Side-chain swaps in a nanobody against a Pontibacter protein

The starting design is a 117-residue nanobody, modelled with its three CDR loops against a largely helical, methionine-rich surface of a polyhydroxyalkanoic acid system protein from Pontibacter. All structures and binding changes here are computed, not measured.

Target sequence: MSKRALYTGVTPEAYNELKSKLQTYGMNLQGNSGRINEKGVNASFNYNPEAKSLEISDLSVGFPASMMISAESLMQRMSEMITKYGGRAEG

Starting nanobody: QVQLQESGGGLVQAGGSLRLSCAASGSVTSKSLLGWYRQAPGKQRELVAVILRRITRYADSVKGRFTISRDNAKNTVYLQMDSLRPEDTAVYYCNALVGDWDLLEYWGQGTQVTVSS

Numbering is sequential along each chain, without an antibody scheme. The binder's Leu33 (CDR1), Leu47 (framework) and Val50, Leu52 and Arg57 (CDR2) cover the target's Phe63, Met67 and Met68. In CDR3, Leu97 and Leu103 also meet Met68, Trp101 lies among the target's Tyr25, Met27, Leu74, Arg77 and Met81, and Asp100 forms a salt bridge with Arg77. Each variant swaps binder residues in the running best, initially this design.

With Leu97Phe/Val98Tyr/Leu103Gln in place, the target is predicted to be engaged worse than by the running best. Leu97 lay against the target's Lys39, Pro64 and Met68, while Leu103 rested on Met68 and Val98 grazed it. The variant cannot be placed reliably. Added bulk or polarity could be responsible, but the swaps cannot be separated, and none is kept.

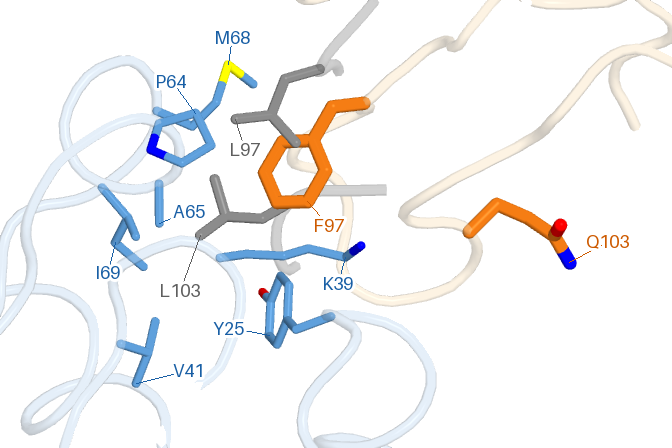
Leu97Phe and Leu103Gln near the target's Lys39, Pro64 and Met68, with old side chains gray, new ones orange and target residues blue. The close-ups each come from a single predicted structure, whose polar contacts are dashed; only those that persist from model to model count as bonds in the text.

Next is Ile55Val/Val98Ile/Leu103Ile, and the computed verdict is an improved binder. Positions 55 and 98 still only graze the target's Met67 and Met68, respectively. Ile103 keeps the Met68 contact, adds the target's Tyr25 and Ala65, and makes a backbone hydrogen bond to its Thr24. The binder's Trp101 trades packing against Tyr25 for a backbone hydrogen bond and reaches the target's Lys21, which also forms a salt bridge with the binder's Asp102. Isoleucine's branching at 103 may reseat the loop, though that swap is not isolated. All three carry forward.

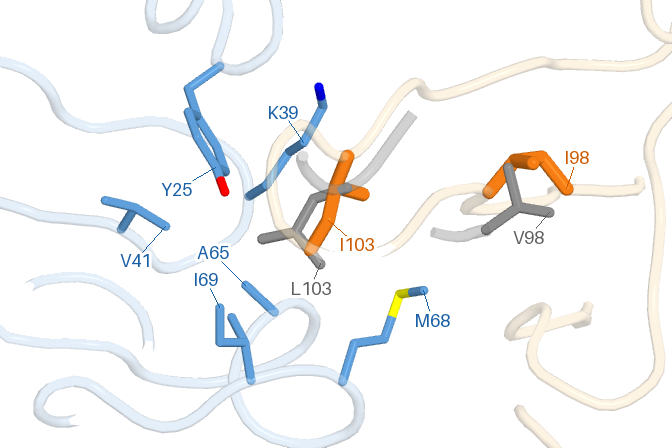
Leu103Ile and Val98Ile near the target's Tyr25, Ala65 and Met68.

Computationally, the binder carrying Trp101Glu binds far less favorably than the running best. The tryptophan touched the target's Lys21, Leu74, Arg77, Met78 and Met81, and without it no dependable binding mode emerges. A small, charged side chain probably cannot replace a broad ring on this mostly greasy surface, even with basic residues nearby. Trp101 stays.

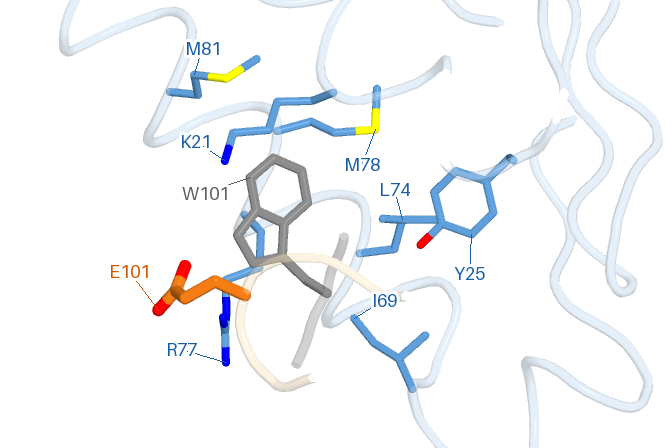
Trp101Glu, laid onto the earlier design's pose, among the target's Lys21, Tyr25, Leu74, Arg77, Met78 and Met81.

The Val55Gly/Leu97Ile/Asp100Glu variant is predicted to be much the weaker binder and is dropped. Val55 skimmed the target's Met67, Leu97 met Pro64 and Met68, and Asp100 paired with Arg77. The new contacts are uncertain. Two swaps look conservative, but altered branching, a longer acid or glycine's flexibility could each disturb the fit.

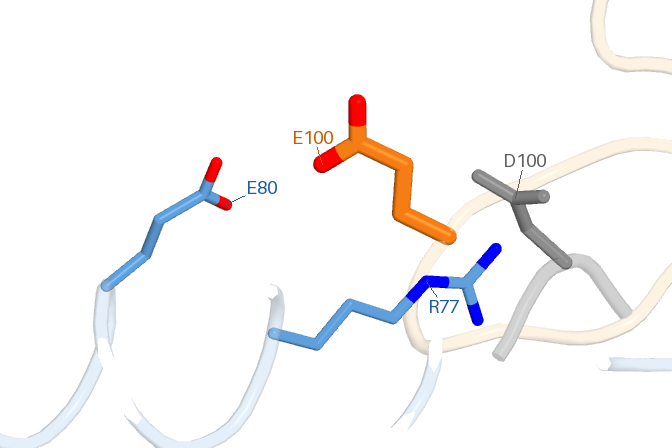
Asp100Glu beside the target's Arg77 and Glu80.

Val55Trp is modelled as destabilizing for binding, so valine stays. Both side chains make only glancing contact with the target's Met67, and the contacts do not explain the loss.

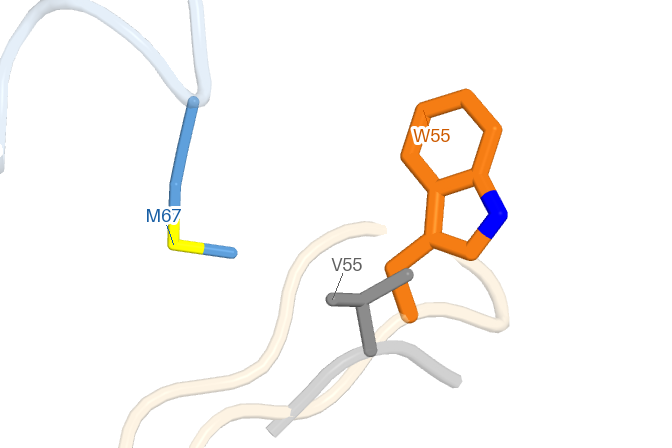
Val55Trp beside the target's Met67.

After Leu97Arg, the binder is expected to bind far more loosely. Leucine covered the target's Pro64 and Met68, whereas the arginine variant finds no convincing placement. Burying a charge against these nonpolar residues is probably costly, and Leu97 is retained.

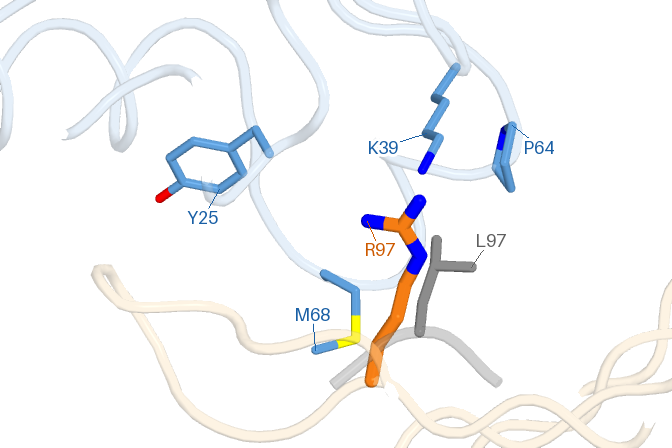
Leu97Arg near the target's Lys39, Pro64 and Met68.

With Leu33Val in place, predicted engagement is far worse than for the running best. This CDR1 leucine spans the target's Pro64, Met67 and Met68. Valine is also hydrophobic but a carbon shorter, so it may fail to reach them, although its position is unresolved. The swap is dropped.

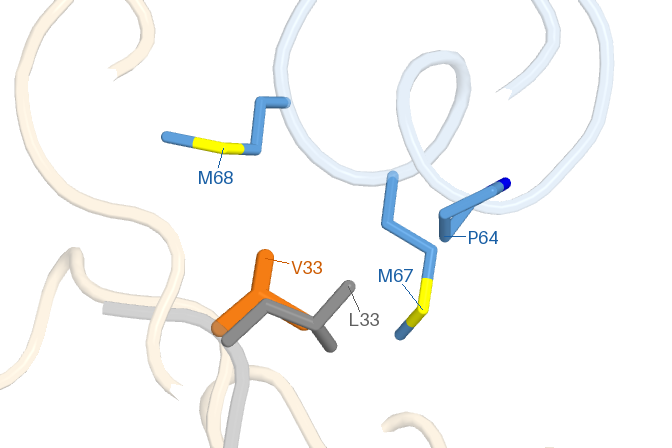
Leu33Val facing the target's Pro64, Met67 and Met68.

For Ile103Trp, the computed verdict is a severely impaired binder. Isoleucine fitted against the target's Tyr25, Ala65 and Met68, and tryptophan gives no trustworthy complex. The space probably cannot take a double ring, so Ile103 remains.

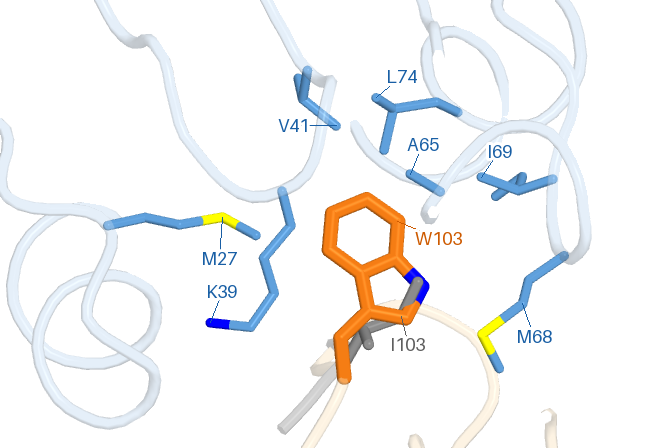
Ile103Trp among the target's Lys39, Ala65, Met68 and Ile69.

In the calculations, Val50Phe compares very unfavorably with the running best. Val50 sits against the target's Phe63 and Met67. An aromatic partner for Phe63 sounds attractive, but the variant has no well-defined seat, suggesting that valine, which stays, already fills the room available.

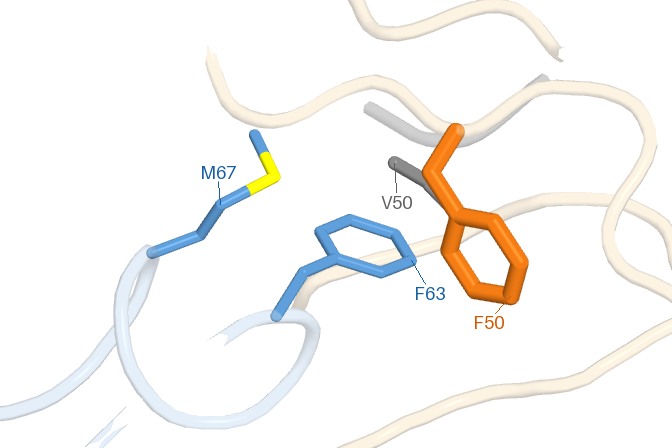
Val50Phe beside the target's Phe63 and Met67.

Built from the running best, Leu33Phe/Arg57Gly/Leu104Gln is a far weaker binder in the model and is set aside. Leu33 covered the target's Pro64, Met67 and Met68, Arg57 leaned on Phe63, and Leu104 met Thr24. Without a reliable new structure, crowding at 33 cannot be told apart from lost packing at the other positions.

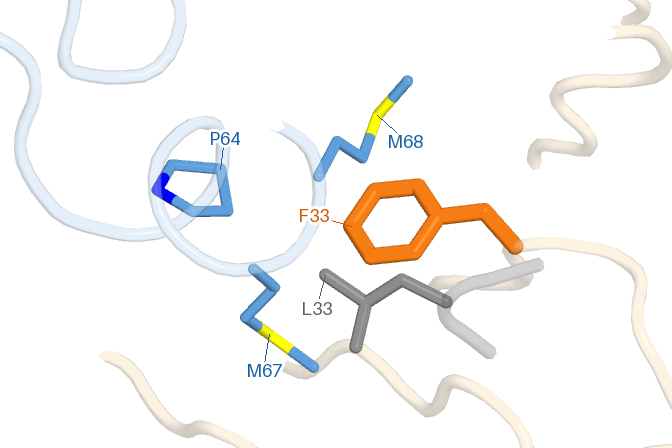
Leu33Phe facing the target's Pro64, Met67 and Met68.

Leu52Trp is predicted to be strongly destabilizing for binding. The CDR2 leucine rests on the target's Met67, and with tryptophan the arrangement becomes uncertain. The ring may be too large to lie against that methionine, and leucine is kept.

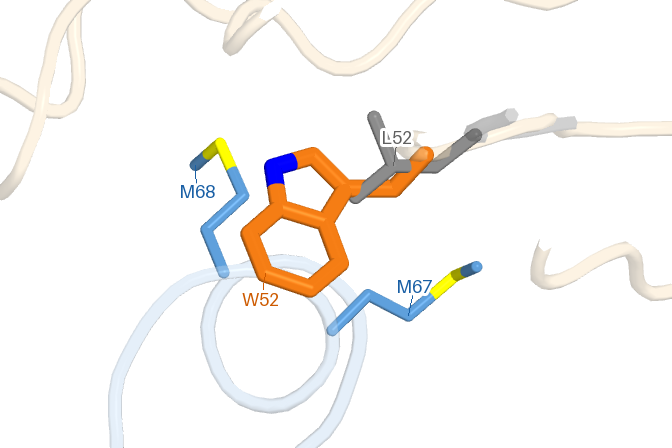
Leu52Trp near the target's Met67 and Met68.

After Lys31Phe/Leu33Ala/Ile98Pro, binding is expected to be much looser. The binder's Lys31 and Ile98 only brushed the target's Met68, while Leu33 was central to that patch. The variant cannot be positioned with any certainty. Alanine may leave a gap and proline may distort CDR3, but no single swap can be blamed, and none carries forward.

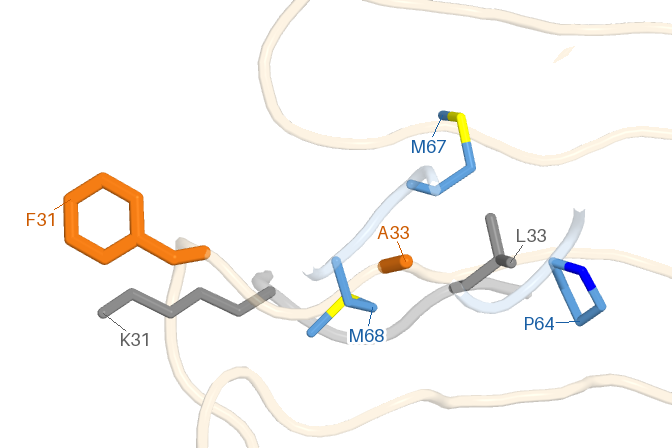
Leu33Ala and Lys31Phe near the target's Pro64, Met67 and Met68.

With Leu52Tyr, the target is engaged far worse in the model, so leucine again stays. Its contact with the target's Met67 gives way to an ill-defined complex. Together with the tryptophan result, this suggests that large aromatic rings fit poorly here.

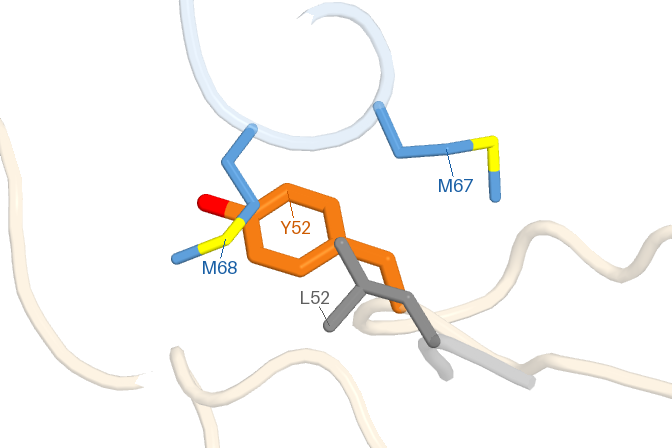
Leu52Tyr near the target's Met67 and Met68.

For Leu33Gln, the prediction is a greatly impaired binder, and the swap is discarded. Glutamine is near leucine's size but would bring a polar amide to the target's Pro64, Met67 and Met68, and no clear placement results. Read alongside valine, it suggests that position 33 needs both reach and hydrophobicity.

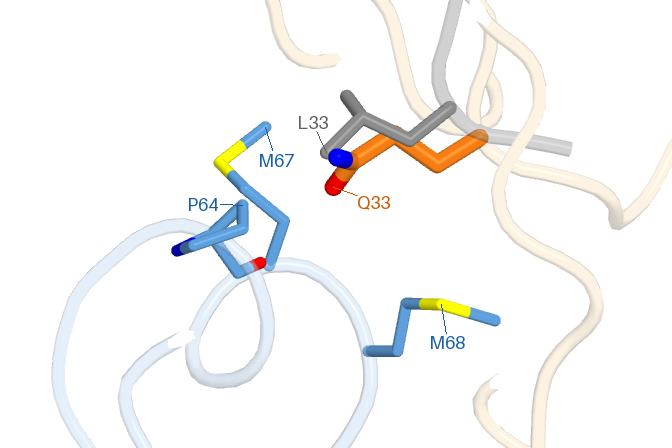
Leu33Gln facing the target's Pro64, Met67 and Met68.

Computationally, the binder carrying Asp102Leu binds favorably compared with the running best, and replaces it. The salt bridge to the target's Lys21 goes, but leucine still touches that lysine and adds the target's Tyr25, as does the binder's Leu104. Trp101 loses its Lys21 contact, and the backbone hydrogen bonds from Trp101 to Tyr25 and Ile103 to Thr24 disappear. Covering the tyrosine ring is plausibly worth more than polar interactions that compete with water.

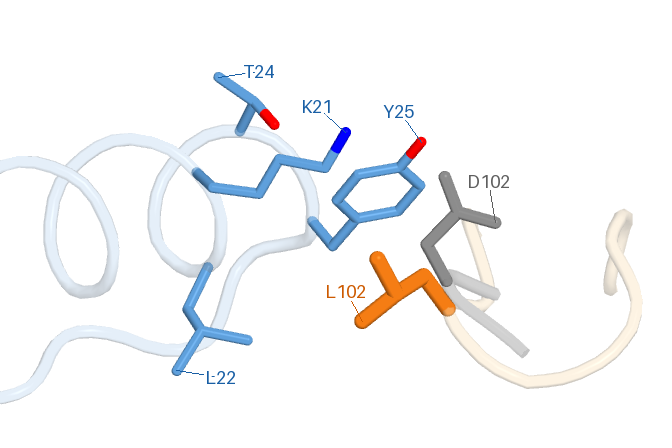
Asp102Leu beside the target's Lys21, Leu22, Thr24 and Tyr25.

The Gly99Glu variant is predicted to be the stronger binder and becomes the running best. Glycine hardly reached the target's Met68, whereas glutamate lies against its Ile69 and forms a salt bridge with Arg77. The binder's Asp100 exchanges its own Arg77 salt bridge for a backbone hydrogen bond, and now touches and hydrogen-bonds to the target's Tyr25. Trp101 loses the target's Leu74, and Leu102 loses Lys21. Glutamate seems to suit the site by offering both a nonpolar stem and a charged tip.

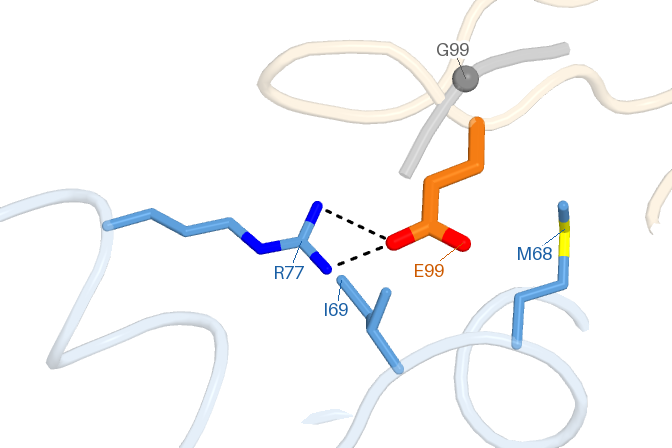
Gly99Glu near the target's Met68, Ile69 and Arg77.

Ile103Leu is computed to be about neutral for binding, so isoleucine stays. Leucine keeps the target's Ala65, Met68 and Ile69 but misses Lys39. The binder also loses Val55's contact with Met67, Glu99's with Ile69 and Asp100's backbone bond to Arg77, at little apparent cost. Either isomer seems acceptable now, which cautions against crediting the earlier triple swap to position 103 alone.

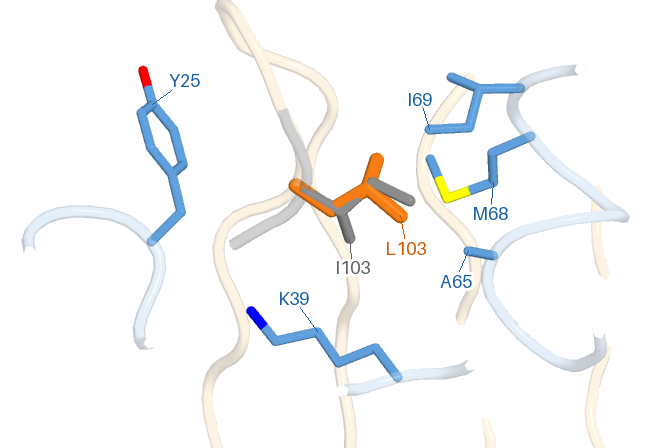
Ile103Leu among the target's Lys39, Ala65, Met68 and Ile69.

The overall best carries Ile55Val/Val98Ile/Gly99Glu/Asp102Leu/Leu103Ile. It is predicted to bind far better than the start, with a confidently modelled interface.

Final nanobody: QVQLQESGGGLVQAGGSLRLSCAASGSVTSKSLLGWYRQAPGKQRELVAVILRRVTRYADSVKGRFTISRDNAKNTVYLQMDSLRPEDTAVYYCNALIEDWLILEYWGQGTQVTVSS

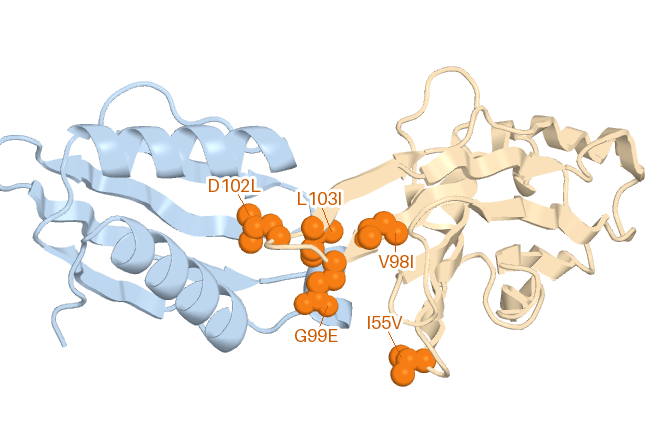
The whole final complex, with the target pale blue, the binder pale orange and side chains that differ from the start as orange spheres.

Against the target's Phe63, Pro64, Met67 and Met68, the predictions favor closely fitted aliphatic side chains: leucine at binder positions 33, 52 and 97 and valine at 50, with Leu47 and Arg57 alongside on Phe63. Position 103 takes isoleucine or leucine. Toward the target helices bearing Tyr25 and Arg77, they favor tryptophan at 101, leucine at 102 against the tyrosine, and glutamate at 99 paired with the arginine, leaving Asp100 to hydrogen-bond to Tyr25. They argue against large aromatics at 50, 52, 55 and 103, a shorter or polar residue at 33, arginine at 97 and glutamate at 101.